Engineer: The target is an L-asparaginase from Enterobacterales, possibly just one domain, with this sequence: MSAGNPNSITPPPSRSINAYFDVSKLTSLPKVEILYSYQAQDTAILDAALKSGAKGIVIAGNGNGNVSTNMEAAIGKLHQQGIPVVMSTRTGAGYVSTKSFAIGAGFLNPQKSRVLLQLALASGADLPQIASYFDHQR

The starting design is a 65-residue minibinder: MSARFKKLKKQLKEDIKDLKKIAKKSAKKFEKLLKKVDKAKSLKELRKLGEEFFEVIIEWVFQPD

The two are predicted to dock like this:
């Protein structure tokens, strides 16, 4: 089958950072909180982060980015509401795939995930666009 | 010098300092950029330095560990 399957994933435009990430009105990077797995045992920590002004959340889980069932449900609610939650791992050695309830950080550690999410939010990205930026690393 | 210029300069410096703390070997690139921001005297210069900052961020984020 030569039905050109041109890469269905188009790399971000590389002509300039302004074309990919709109920085024309940059004032500061939006706040993004990193929550470690031991902090993420109580779902109230999600609400506290948002009330403190966070525009997105990175979960630094263990291993494959797993969290409790209650935390998954709470994260899924935020995801359905369009609030970005990115699952990463503290070890920095694992791949975290996108899940039904949250964006996966891929190979990015929590700090790099936080900064990429900050850049995406500063550029006005919605959840599908944010997910594609994290998926781009493949 | 306008209030907008002073605010943007301060915010850009704070963002660069934050990333410098976590950038390890790439911290030198952020430090050089911070020095350029200190010397900036116009909004045009700050916009250019903001673009450079985001380019350095993307390079750092997608470097292999």
């Amino acid at each position: 089958m030569s039905a050109g399957n041109p890469n269905s994933i188009t790399p971000p435009p590389s002509r300039s950072i302004n074309a990919y990430f709109d920085v024309s009105k940059l004032t500061s990077l939006p706040k993004v909180e990193i929550l470690y797995s031991y902090q993420a045992q109580d779902t109230a920590i999600l609400d506290a982060a948002l009330k403190s002004g966070a525009k997105g959340i990175v979960i630094a889980g263990n291993g494959n980015g797993n969290v409790s069932t209650n935390m998954e449900a709470a994260i899924g609610k935020l995801h359905q509401q369009g609030i970005p939650v990115v699952m990463s791992t503290r070890t920095g050695a694992g791949y975290v795939s996108t899940k039904s309830f949250a964006i996966g950080a891929g190979f990015l550690n929590p700090q790099k995930s936080r900064v990429l999410l900050q850049l995406a939010l500063a550029s006005g990205a919605d959840l599908p666009q944010i997910a594609s930026y994290f998926d781009h690393q493949r | 010098m306008s209030a907008r210029f002073k605010k943007l300069k301060k915010q850009l410096k704070e963002d660069i300092k934050d990333l410098k703390k976590i950038a390890k070997k790439s911290a030198k690139k952020f430090e050089k950029l911070l020095k350029k921001v200190d010397k900036a005297k116009s909004l045009k210069e700050l916009r250019k330095l903001g673009e450079e900052f985001f380019e350095v961020i993307i390079e750092w984020v997608f470097q292999p560990d």

Where do they meet?

Analyst: The binder's first and third helices cover a largely nonpolar patch that includes target I17, V23, L29, V115 and L119, with charged K112 and R114 alongside. All structures and binding effects here are computed, and none is experimentally tested. Each round is compared with the best design so far, the template.

Engineer: Binder D15 lies against target L29 and hydrogen-bonds to its backbone, while F62 rests on target Q137. How does D15S+F62L alter recognition?

Analyst: Predicted recognition worsens sharply, and no reliable pose emerges. Serine may be too short for the hydrogen bond, and leucine offers less surface than a ring, but either replacement could be responsible.

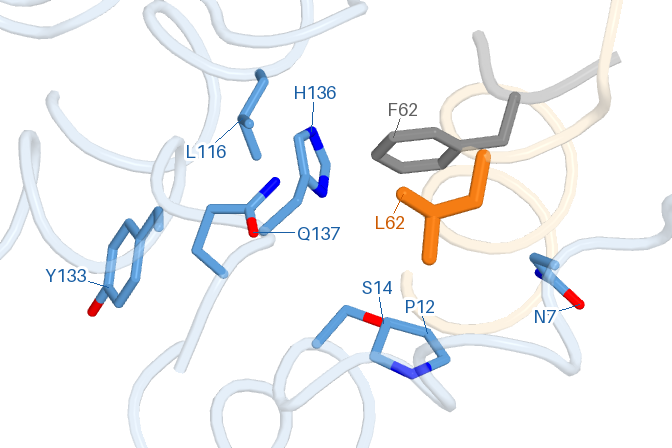
F62L near target L116, Y133 and Q137, with the old side chain gray, the new one orange and target residues blue. Dashes in these pictures mark polar contacts in a single prediction; some don't hold up in repeat predictions, and the text doesn't count them.

Engineer: Binder L8 grazes target L26, and Q11 sits against target S28. Would L8F+Q11L make binding worse or better?

Analyst: Better, by prediction, so this becomes the template. F8 still only brushes L26, while L11 covers target T27 as well as S28. More nonpolar surface against this loop may help, though the credit can't be divided.

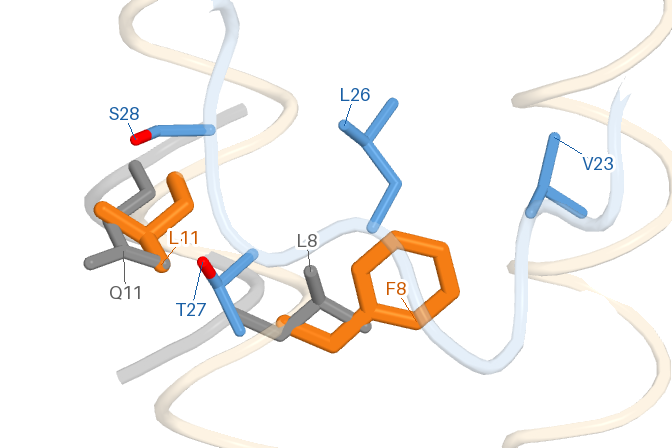
L8F+Q11L beside target V23, L26, T27 and S28.

Engineer: Back at binder F62, which leans on target Q137, does F62T make the binder stick better?

Analyst: No, predicted binding is worse. Threonine hardly reaches Q137, suggesting that a small, branched side chain can't fill the ring's space.

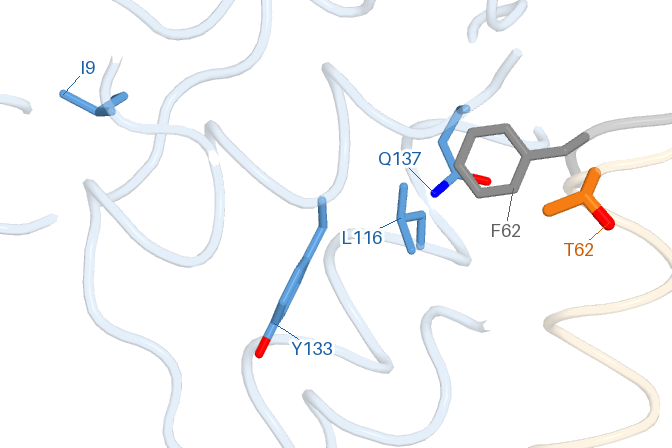
F62T near target L116, Y133 and Q137.

Engineer: Binder I22 lightly touches target Q111, R114 and V115, and G50 has no consistent contact. What does I22Q+G50V do to the strength of the complex?

Analyst: It weakens it greatly in the prediction, leaving no dependable pose. Glutamine could be too polar beside V115, or valine could crowd a spot where glycine fits.

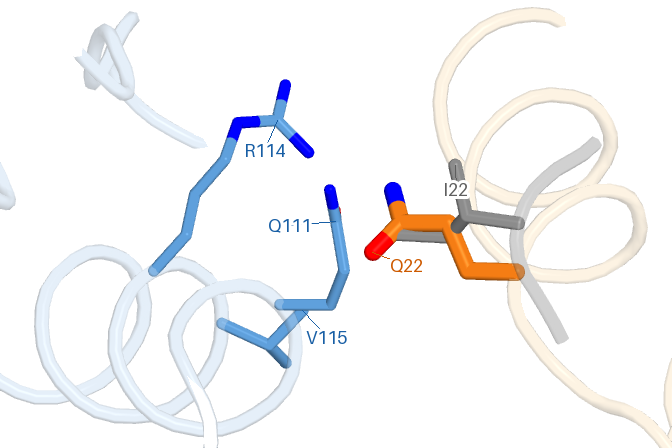
I22Q beside target Q111, R114 and V115.

Engineer: Binder F8 makes only glancing contact with target L26. Would you expect F8S to help engagement?

Analyst: No, it should hinder engagement severely, and the binder finds no convincing placement. That faint contact doesn't explain so large a loss. Perhaps a bulky nonpolar residue here also supports the binder's own fold.

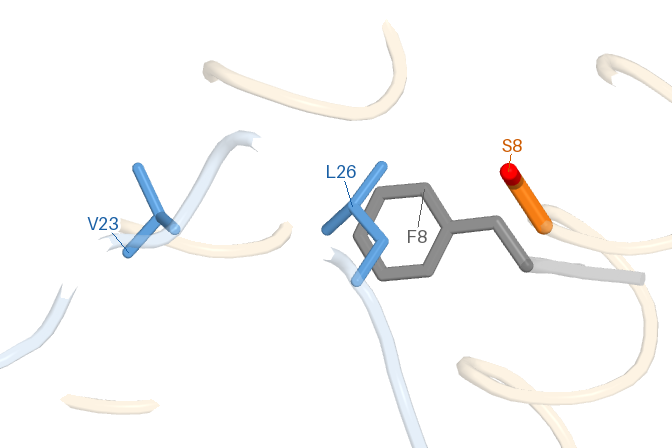
F8S near target V23 and L26.

Engineer: Binder E55 hydrogen-bonds to target N18, and Q63 bonds through its backbone to target K112. How does E55F+Q63E affect recognition?

Analyst: Predicted recognition worsens. E63 keeps the backbone bond, but F55 merely skims N18, and binder D18 loses its salt bridge to target R114. Those lost polar links plausibly account for the decline, though neither replacement is isolated.

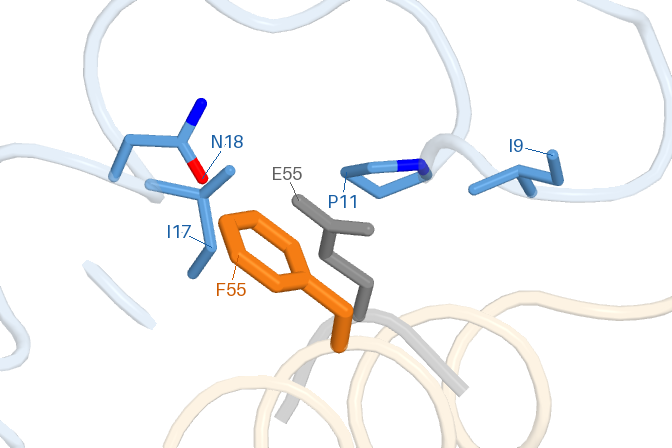
E55F near target I17 and N18.

Engineer: Binder I58 nestles against target I17 and L119. Would I58Y be worse or better?

Analyst: Neither, as predicted binding is about the same, so the template keeps I58. Tyrosine holds those contacts and adds target F21. There seems to be room for a ring, but no reward for it.

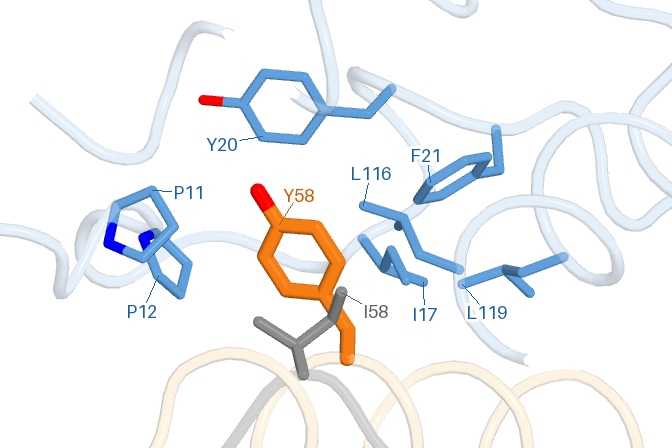
I58Y among target I17, F21, L116 and L119.

Engineer: Binder R47 just reaches target V23 and S24, and F53 lies against target L29. Does R47Q+F53Y tighten binding?

Analyst: No, predicted binding is far worse, with no trustworthy pose. A hydroxyl may be unwelcome beside nonpolar L29, or arginine's length and charge may matter more than its light contacts suggest.

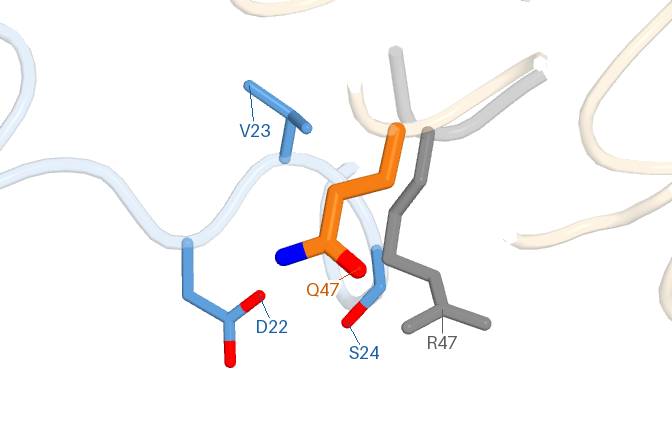
R47Q near target D22, V23 and S24.

Engineer: Binder L11 covers target T27 and S28, and F54 contacts target F21, V23, L26 and L119. What does L11N+F54M do to the complex?

Analyst: It strengthens it in the prediction, and both replacements enter the template. N11 keeps leucine's contacts and adds a hydrogen bond to the T27 backbone, while M54 touches V23 and L119. The new bond or methionine's flexibility could outweigh the smaller footprint.

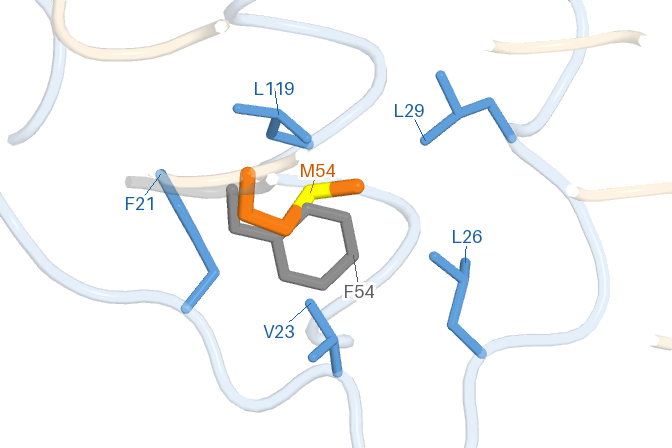
F54M among target F21, V23, L26 and L119.

Engineer: Binder V61 sits against target L108. Should V61P help engagement?

Analyst: No, it should hinder it badly, and no reliable pose remains. Proline lacks the backbone NH a helix needs, so it probably distorts the end of the third helix, where neighboring W60 meets target K112 and V115.

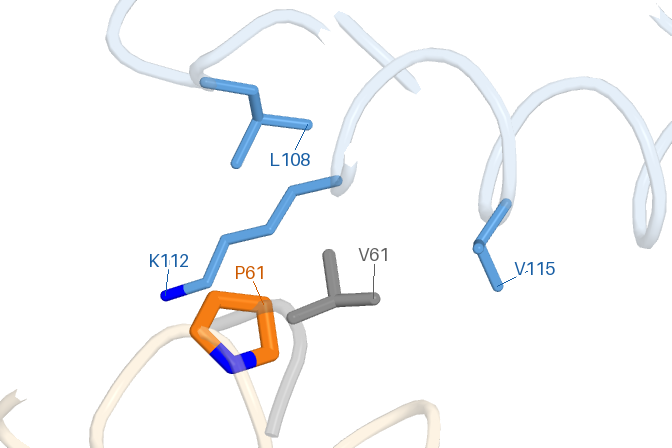
V61P laid onto the earlier design's pose, near target L108, K112 and V115.

Engineer: Binder N11 touches target T27 and S28 and bonds to the T27 backbone, while F62 still meets target Q137. How does N11S+F62Y change recognition?

Analyst: Recognition is predicted to worsen. S11 keeps the hydrogen bond but loses the packing. Y62 stays against Q137 and gains a bond to the backbone of target Y133. Lost packing or the cost of burying a hydroxyl may outweigh that gain.

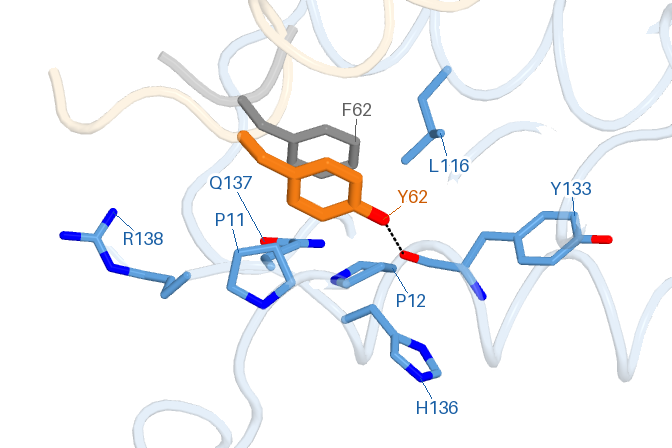
F62Y near target L116, Y133, H136 and Q137.

Engineer: Binder R47 brushes target S24, and I57 rests against target L119. Would R47T+I57D be worse or better?

Analyst: Much worse, by prediction, with no credible pose. Burying aspartate's charge against leucine is a likely cause. However, both rounds that remove R47 fare badly, so its loss may contribute.

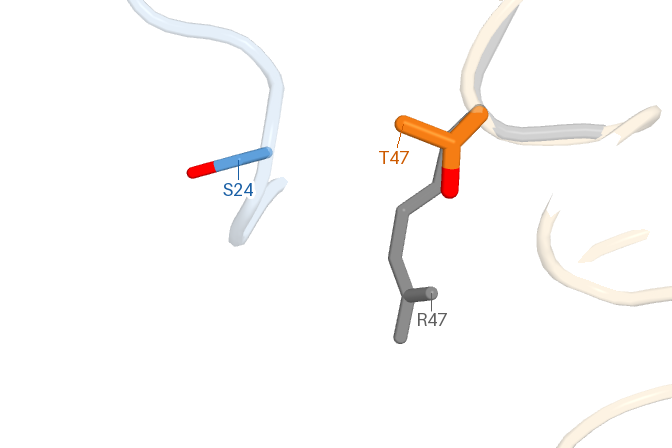
R47T laid onto the earlier design's pose, near target S24.

Engineer: In the current template, binder I58 contacts target F21 and L119. Does I58L make the binder hold on better?

Analyst: Yes, predicted binding improves, and L58 joins the template. It touches target I17 and L119. That small shift explains little, but leucine favors a helix more than isoleucine does, and its shape may fit more comfortably.

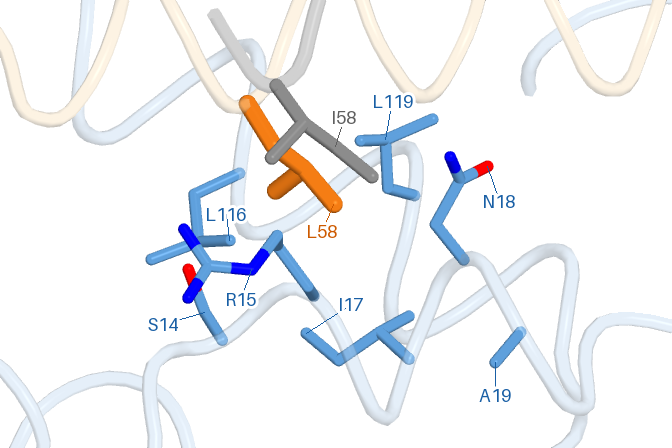
I58L near target I17, N18, L116 and L119.

Engineer: Binder K7 has no lasting target contact, and L58 lies against target I17 and L119. What does K7N+L58W do to the complex's strength?

Analyst: It weakens it greatly in the prediction. Yet W58 keeps those contacts, adds target F21 and hydrogen-bonds to the backbone of target R15, while N7 stays clear. The contacts don't explain the loss. Tryptophan may strain a space that tolerates tyrosine, or asparagine may destabilize the first helix.

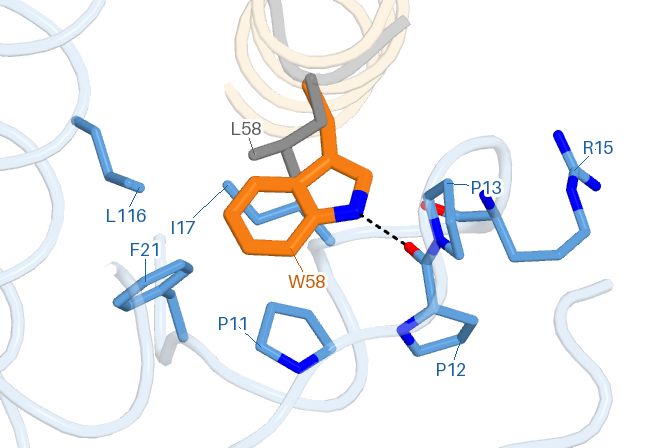
L58W among target R15, I17, F21 and L116.

Engineer: Binder F62 now leans against target L116. Would you expect F62H to aid engagement?

Analyst: No, it should hinder engagement substantially. H62 trades that contact for a hydrogen bond to target Q137, and binder D65 gains one to target N109. Along with the threonine result, this suggests that a large nonpolar surface matters more here than polar bonds.

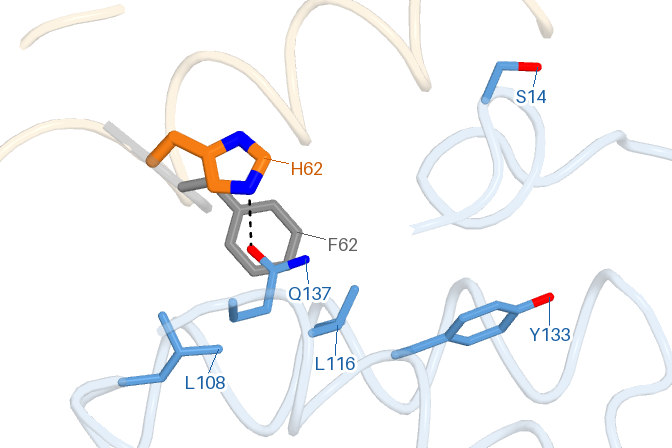
F62H near target L108, L116, Y133 and Q137.

Engineer: Binder E51 lies alongside target V23. How does E51K alter recognition?

Analyst: Predicted recognition improves, and the template takes K51. Lysine keeps the V23 contact, while binder F8 settles against target L26 and binder F62 against target I17. No new salt bridge accounts for it, but the charge reversal may let the whole binder seat more snugly.

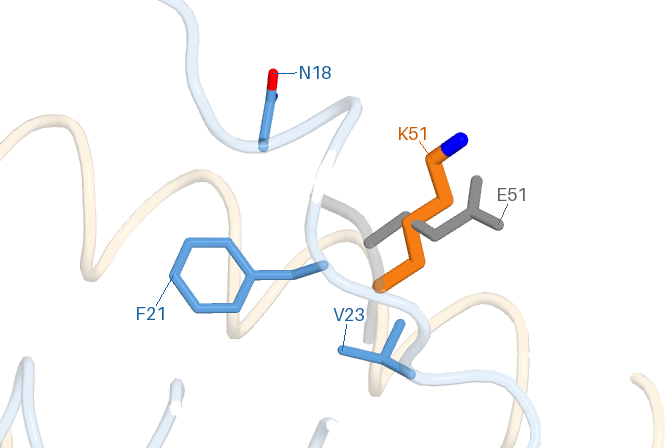
E51K near target N18, F21 and V23.

Engineer: Binder D18 forms a salt bridge with target R114, and L58 now touches target I17, N18, F21 and L119. Would D18E+L58M be worse or better?

Analyst: Far worse, according to the prediction. E18 keeps the bridge, M58 exchanges target N18 for L116, and binder N11 gains contact with target T27. But binder F8 loses target L26 and T27, and F62 loses target I17. Either longer side chain might nudge the binder out of position.

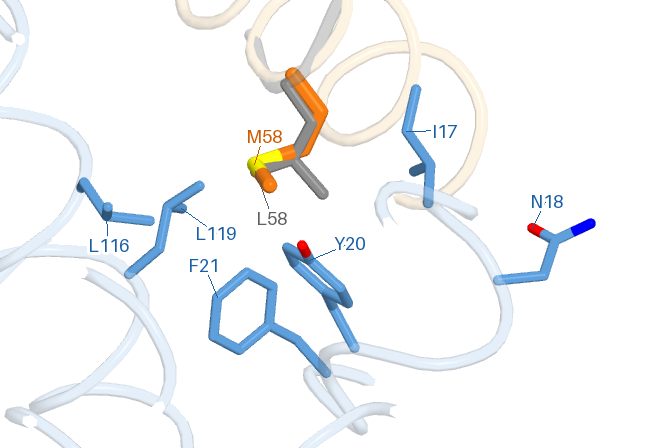
L58M among target I17, N18, F21, L116 and L119.

Engineer: Which design comes out best overall?

Analyst: The one carrying L8F+Q11N+E51K+F54M+I58L. It has a confidently modeled interface and is predicted to bind far better than the start: MSARFKKFKKNLKEDIKDLKKIAKKSAKKFEKLLKKVDKAKSLKELRKLGKEFMEVILEWVFQPD

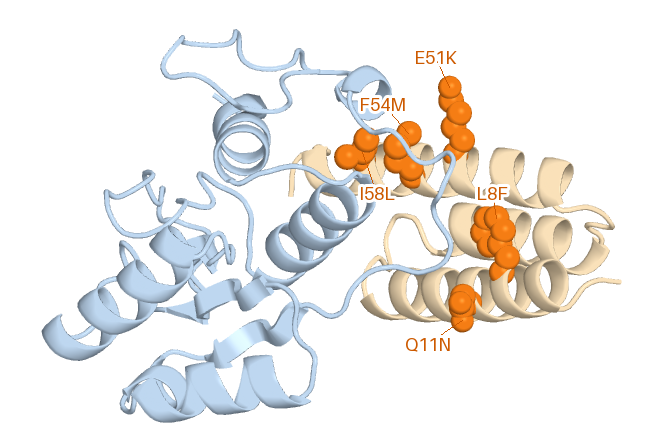
The final complex, with the target pale blue, the binder pale orange and side chains that differ from the start as orange spheres.

Engineer: So what does this target want from a binder?

Analyst: The predictions favor a nonpolar core, with binder M54, I57 and L58 around target L119, F53 against target L29, and L19 and W60 against target V115. Leucine does best among the residues tried at 58. Phenylalanine is favored at both ends, at binder 8 by target L26 and at 62 by target I17 and L116, and lysine beats glutamate at 51.

Polar contacts frame that core. Binder N11 lies by target S28, D15 bonds to the target L29 backbone, and D18 pairs with target R114. Target K112 meets binder D65 and the backbones of W60 and Q63.

The predictions argue against serine at binder 8, small or polar residues at 62, and proline at 61. Charge at 57, tryptophan at 58 and removal of R47 also look risky, though each appears only alongside another replacement. Extra hydrogen bonds alone don't ensure a predicted gain, especially when they cost nonpolar packing.